Researcher: The target is a bacterial protein containing an N-acetylmuramoyl-L-alanine amidase domain: MRPLTHIVLHHSATDATLGMCDPEGAALWAAIERNHQKRWANTVPGYVCDYHFGLGPTGVVFAGQPLAMVAFNCGNARINAVSIAICFLGNFQVARMPAVQYTAGVQLLRSLSAHHVIPPSRLMLHREVPSERTGIPGFTACPGRWFPSAAIRTALQEHGGGGLSRAVMTR

The starting design is this minibinder: MITKEELELILKVAGIDPKTVKSLEVKETANFTHPLYRNYFLELTILNDKGEEIPLDVLAIFRYDGKDPSKPKEVVVIVTPRK

In silico complex, binder last:
């Protein structure tokens, strides 16, 4: 298992429900996976997604890239190599996160943080990741100005613990 | 509501040998379902064959391809000790 020391948070920057045709975000997630698989098809066998998990607007967690594999999520190879990437489906540059999505996101983050022993100080927004070329963050607005990063960090700091490992894939 | 088959698969994926489980207490604290994606948040308490109680928090993520609703394409299980 590659060392997992960081979590990087993203948004899809899209309407996750596709105008209420897809309220859980499953169609959007499937499209994200297809696009990322197409991008990497000829260079990385078995590549699934630029994110390890997706989090839909009704609280559904989607499993994407296997944790054993690097997800090319943030434009910094050093951070990509050691991070768990999570994409919250929605456009949080223009809208606030639904409460149910926030709640499920905190539950997922607490589980991952405890399991992998990743302290809240190693939780990063995509826009906080330094550019690999310049060393300067802020080349993206992701995960958006309304993303509830302060609330998430507070919620994670209230719960710590050691973890036993297990994230296992079949089929 | 989590099924017995889904629970047995969670234990297998988590690396918990069913033969070592003398009893299992399950509290489903949340679930989120979609035809192709099922999530369960569980509080498990396992009594093993050594008489030890093992309290666990579990997030289980099931993915289906839509062709066989009884056989998931992928299962991801995240297990942590419960306090």

How does it sit?

Modeller: Mostly along its strands. The binder's Ile61, Leu59 and Ile78 cover a hydrophobic patch around target Phe53, Val61 and Leu108, and its Arg63 forms a salt bridge with target Glu33. All structures and binding effects here come from computation, with nothing measured.

Researcher: What does tryptophan in place of Ile61 do?

Modeller: Ile61 rests on target Phe53 and Val61. The edit is predicted to weaken binding greatly, and no reliable pose emerges. The indole is probably too bulky here, so isoleucine stays.

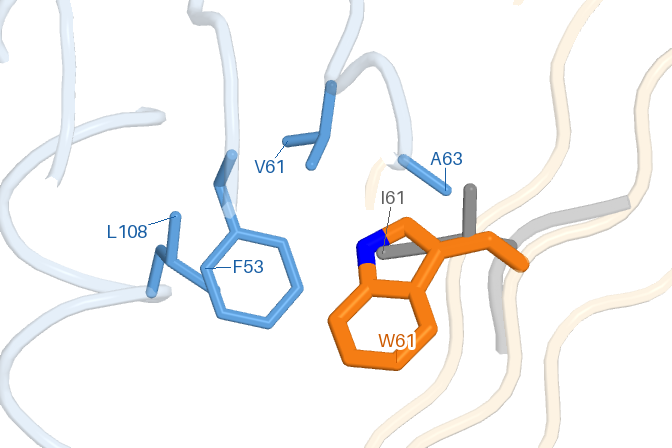
Tryptophan in place of Ile61 near target Phe53, Val61 and Ala63, with the old side chain gray, the new one orange and target residues blue. Dashes in these pictures mark polar contacts in a single prediction; the text follows the consensus of the predictions, so the two can differ.

Researcher: And phenylalanine in place of Leu59, which lies against target Leu108?

Modeller: That is predicted to strengthen binding, and it becomes the baseline. The ring keeps Leu108 and also reaches target Val61, likely covering the hydrophobic patch more fully.

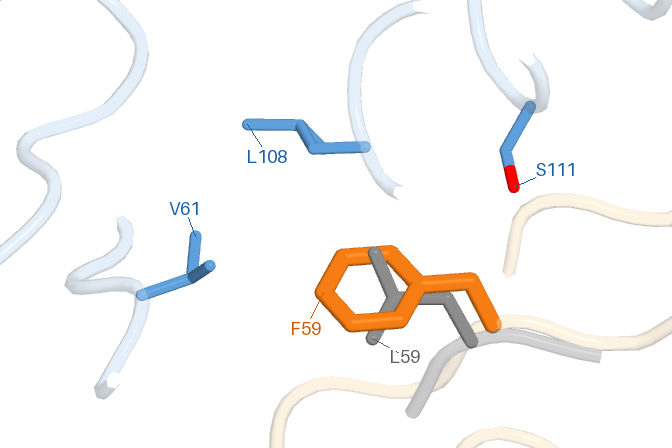
Phenylalanine in place of Leu59, with target Val61, Leu108 and Ser111.

Researcher: What about glutamate in place of Leu9 with lysine in place of Arg63?

Modeller: Leu9 has no lasting target contact, while Arg63 pairs with target Glu33 and hydrogen-bonds to the backbone of target Ala63. Together the edits are predicted to strengthen binding, and both are kept. Glu9 stays clear and Lys63 only grazes Glu33, but the binder shifts: its Phe41 meets target Leu108, Phe59 meets target Phe53, and Thr80 hydrogen-bonds to target His115, while Ile78 loses contacts. The new seating may explain the gain, though neither edit can be credited alone.

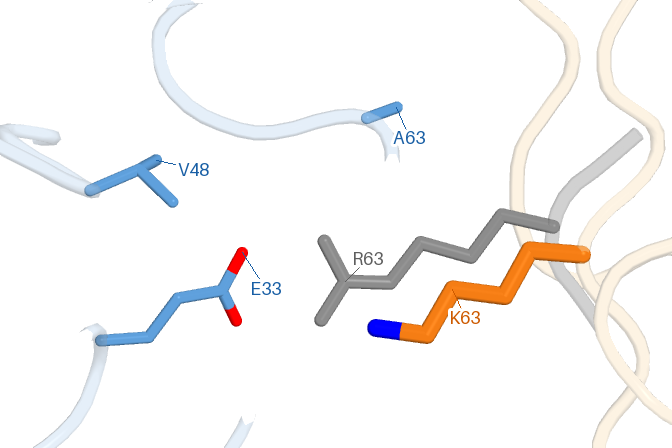
Lysine in place of Arg63, with target Glu33, Val48 and Ala63.

Researcher: Phenylalanine in place of Tyr37, whose ring leans on target Phe62?

Modeller: Binding is predicted to weaken, so tyrosine remains. The ring still meets Phe62, but binder Phe59 loses target Phe53. The contacts don't show why the hydroxyl matters.

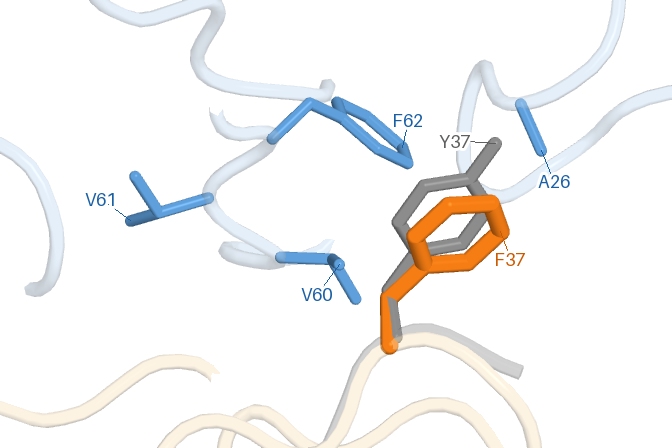
Phenylalanine in place of Tyr37, with target Ala26, Val60 and Phe62.

Researcher: How does leucine in place of Glu74 fare?

Modeller: Glu74 brushes target Ala63 and Gly64. This mutant is predicted to weaken binding and is dropped. Leucine finds no stable partner, and the binder moves, regaining the bridge to target Glu33 but losing the contacts its Phe41, Phe59 and Thr80 had gained. A hydrophobic side chain may be ill suited beside exposed backbone.

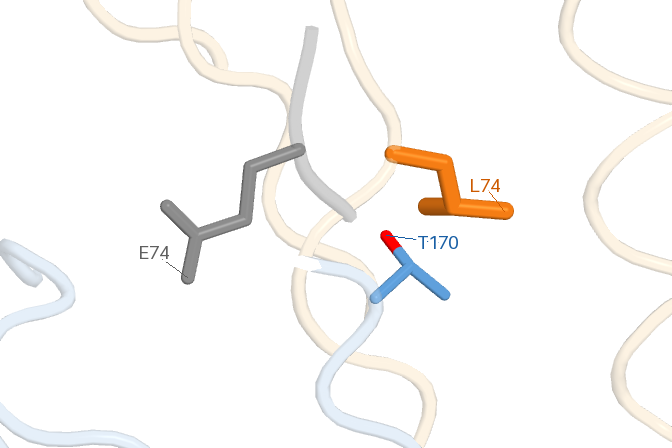
Leucine in place of Glu74 near target Thr170, with the old binder overlaid on the new pose.

Researcher: Take phenylalanine in place of Val13, proline in place of Ile54 and aspartate in place of Glu74.

Modeller: Only Glu74 touches the target with any consistency, and lightly. The combination is predicted to weaken binding sharply and is discarded. No dependable pose results. Proline could disrupt the binder's strand, but the edits can't be separated.

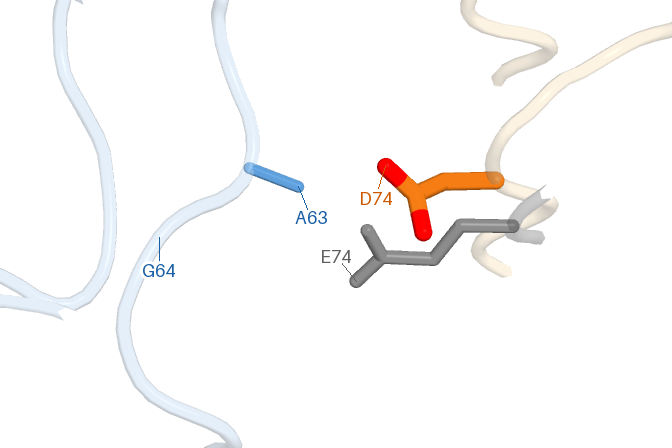
Aspartate in place of Glu74, overlaid on the earlier pose near target Ala63 and Gly64.

Researcher: Glutamate in place of Pro81, which skims target Ala167?

Modeller: The edit is predicted to strengthen binding and joins the baseline. Glu81 lies lightly along target Gly162 to Ser165, and the binder resettles. Its Tyr37 gains target Ala26 and Trp29, and Lys63 bridges to target Glu33, although Phe41, Phe59 and Thr80 each give up contact. Removing proline's constraint may permit this better fit.

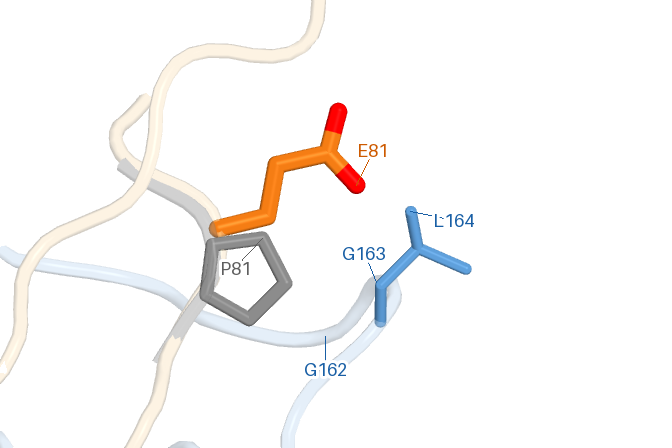
Glutamate in place of Pro81 near target Gly162, Gly163 and Leu164, with the old binder overlaid on the new pose.

Researcher: What about tyrosine in place of Glu74 with proline in place of Val75?

Modeller: Glu74 now grazes target Gly64, Thr170 and Arg171, and Val75 has a backbone hydrogen bond to Thr170. The pair is predicted to weaken binding, so neither is kept. Tyr74 just reaches Arg171, and the bond to Thr170 disappears. Proline lacks a backbone NH, a plausible cause, though tyrosine may contribute.

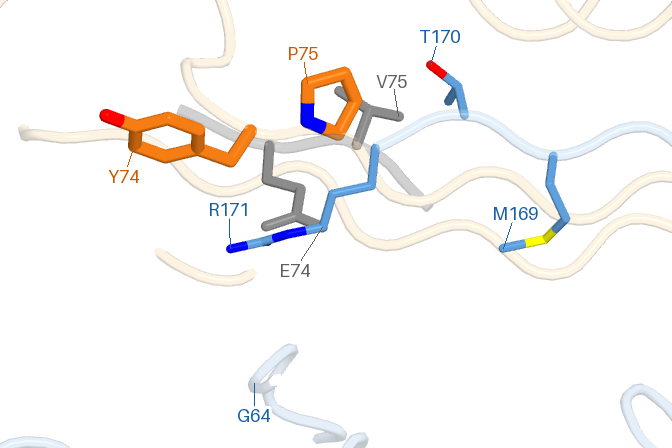
Tyrosine in place of Glu74 and proline in place of Val75, with target Gly64, Thr170 and Arg171.

Researcher: And leucine in place of Val75, at that same bond to target Thr170?

Modeller: Predicted binding is about the same, and valine stays. Leucine keeps a backbone hydrogen bond there, which needs no particular side chain. Nearby contacts merely reshuffle.

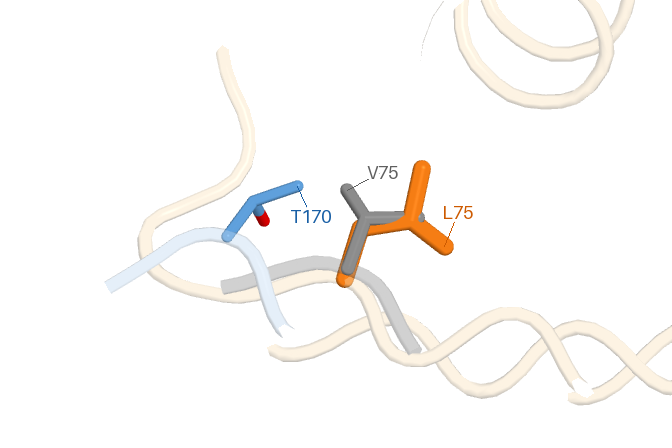
Leucine in place of Val75, with target Thr170.

Researcher: Serine in place of Ala30 with tryptophan in place of Phe32?

Modeller: Ala30 brushes target Gln107, and Phe32 sits against target Gly59, Val60, Val100 and Ala104. Little changes in predicted binding, so the baseline holds. Neither new residue keeps a regular contact, but binder Phe59 gains target Gln107 and Ser111, perhaps compensating.

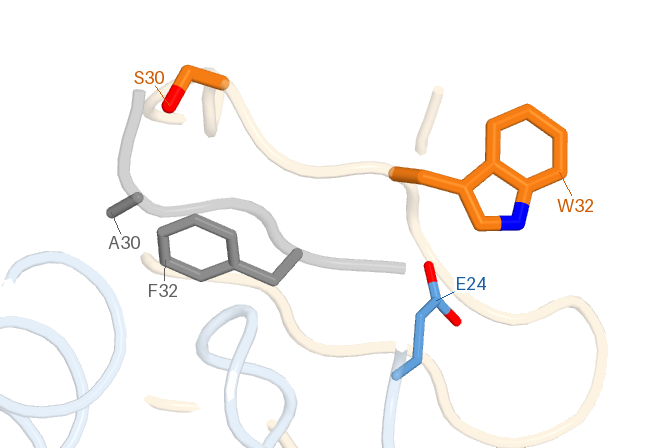
Serine in place of Ala30 and tryptophan in place of Phe32 near target Glu24, with the old binder overlaid on the new pose.

Researcher: Tryptophan in place of Phe59, which covers target Val61 and Leu108?

Modeller: It is predicted to weaken binding by a wide margin, and phenylalanine stays. Trp59 adds target Ala104 and Gln107, but binder His34 loses target Glu24 and Val60, and Ile78 loses target His115. A ring this large may prop the surfaces apart.

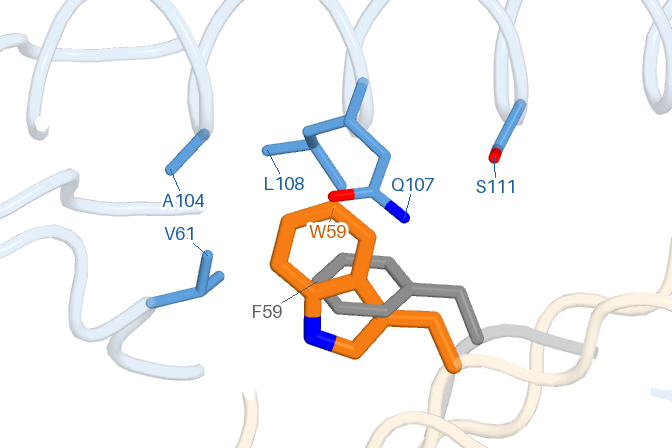
Tryptophan in place of Phe59, with target Val61, Ala104, Gln107 and Leu108.

Researcher: How about glutamine in place of Glu74?

Modeller: The glutamate has only glancing contact with target Gly64, Thr170 and Arg171. Glutamine is predicted to strengthen binding and is carried forward. It settles against target Ala63 and hydrogen-bonds to the Gly64 backbone, although binder His34 loses some contact. Its neutral amide can donate a hydrogen bond, unlike glutamate or leucine, which likely helps.

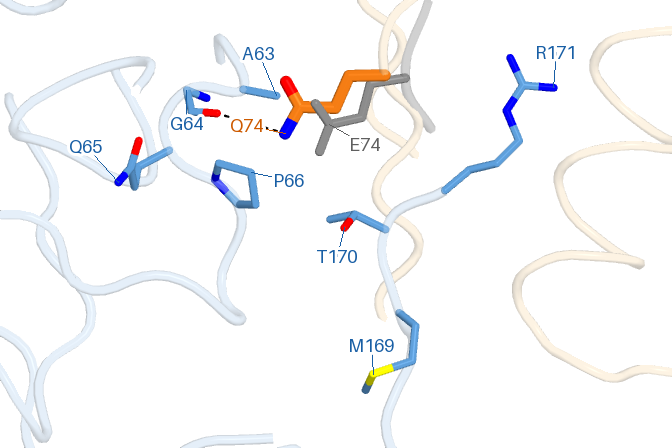
Glutamine in place of Glu74, with target Ala63, Gly64 and Arg171.

Researcher: Glutamate in place of Pro72, a loop residue with no consistent target contact?

Modeller: This is predicted to weaken binding severely, so proline remains. Glu72 makes no lasting contact either, leaving the loss unexplained. Proline may shape the loop leading into the binder's last strand.

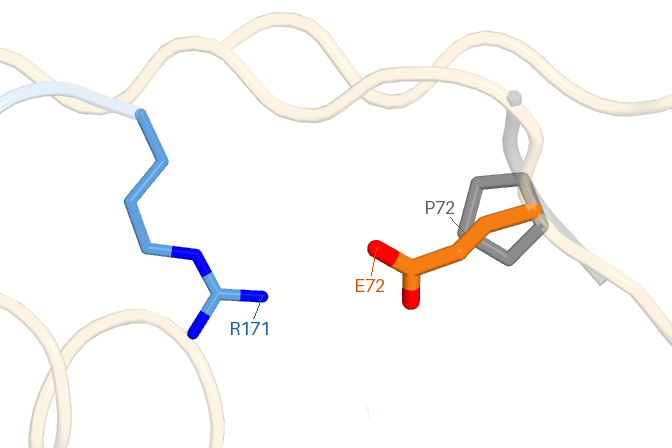
Glutamate in place of Pro72, with target Arg171.

Researcher: What does leucine in place of Val75 do on this baseline?

Modeller: Val75 now just skirts target Met169, Thr170 and Arg171. Predicted binding is again essentially unchanged, and valine is retained. Leucine only grazes target Val168 to Thr170, so the extra carbon seems to have little to grip.

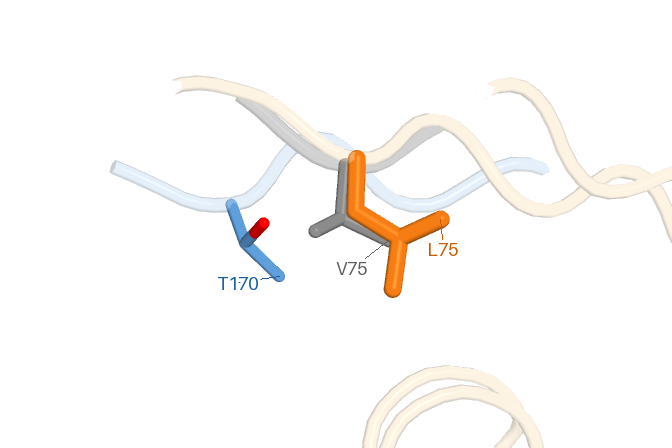
Leucine in place of Val75, with target Thr170.

Researcher: And alanine in place of Asn31, lysine in place of Phe32 and serine in place of Thr80?

Modeller: Asn31 touches target Val60, Phe32 no longer has a stable partner, and Thr80 rests on target Ala114. This mutant is predicted to strengthen binding and becomes the baseline. Ala31 loses contact, Lys32 lies across target Gly59 and Val60, Ser80 keeps Ala114, and binder His34 regains target Glu24. The loop may sit better, but no edit is isolated.

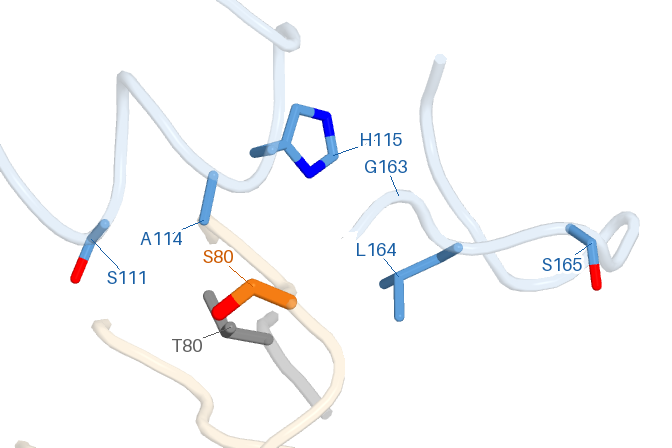
Serine in place of Thr80, with target Ser111, Ala114 and His115.

Researcher: Which design is best overall?

Modeller: That last mutant, with a confidently modelled interface and predicted binding far stronger than the start's. It carries Glu9, Ala31, Lys32, Phe59, Lys63, Gln74, Ser80 and Glu81: MITKEELEEILKVAGIDPKTVKSLEVKETAAKTHPLYRNYFLELTILNDKGEEIPLDVFAIFKYDGKDPSKPKQVVVIVSERK

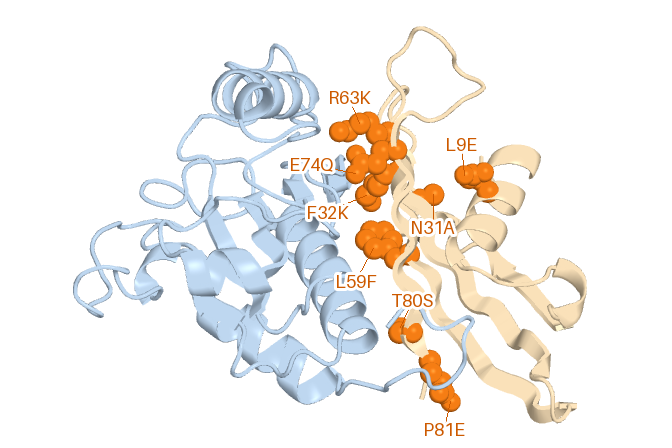
The final complex, with the target pale blue, the binder pale orange and side chains that differ from the start as orange spheres.

Researcher: So what does this target want?

Modeller: The predictions favor a hydrophobic centre of the right size: binder Phe59 and Ile61 over target Phe53, Val61 and Leu108, flanked by Val76 and Ile78. Binder Tyr37 suits target Ala26, Trp29 and Phe62.

Around that centre, they favor polar partners: a positive charge at binder position 63 for target Glu33, and the amides of Asn39 and Gln74 for the backbone of target Val61 and Gly64. Glutamate is preferred to proline at binder position 81, while position 75 accepts valine or leucine.

They disfavor tryptophan at binder positions 59 and 61, leucine at 74, removing the Tyr37 hydroxyl, and glutamate in place of Pro72, even though that proline makes no lasting contact with the target.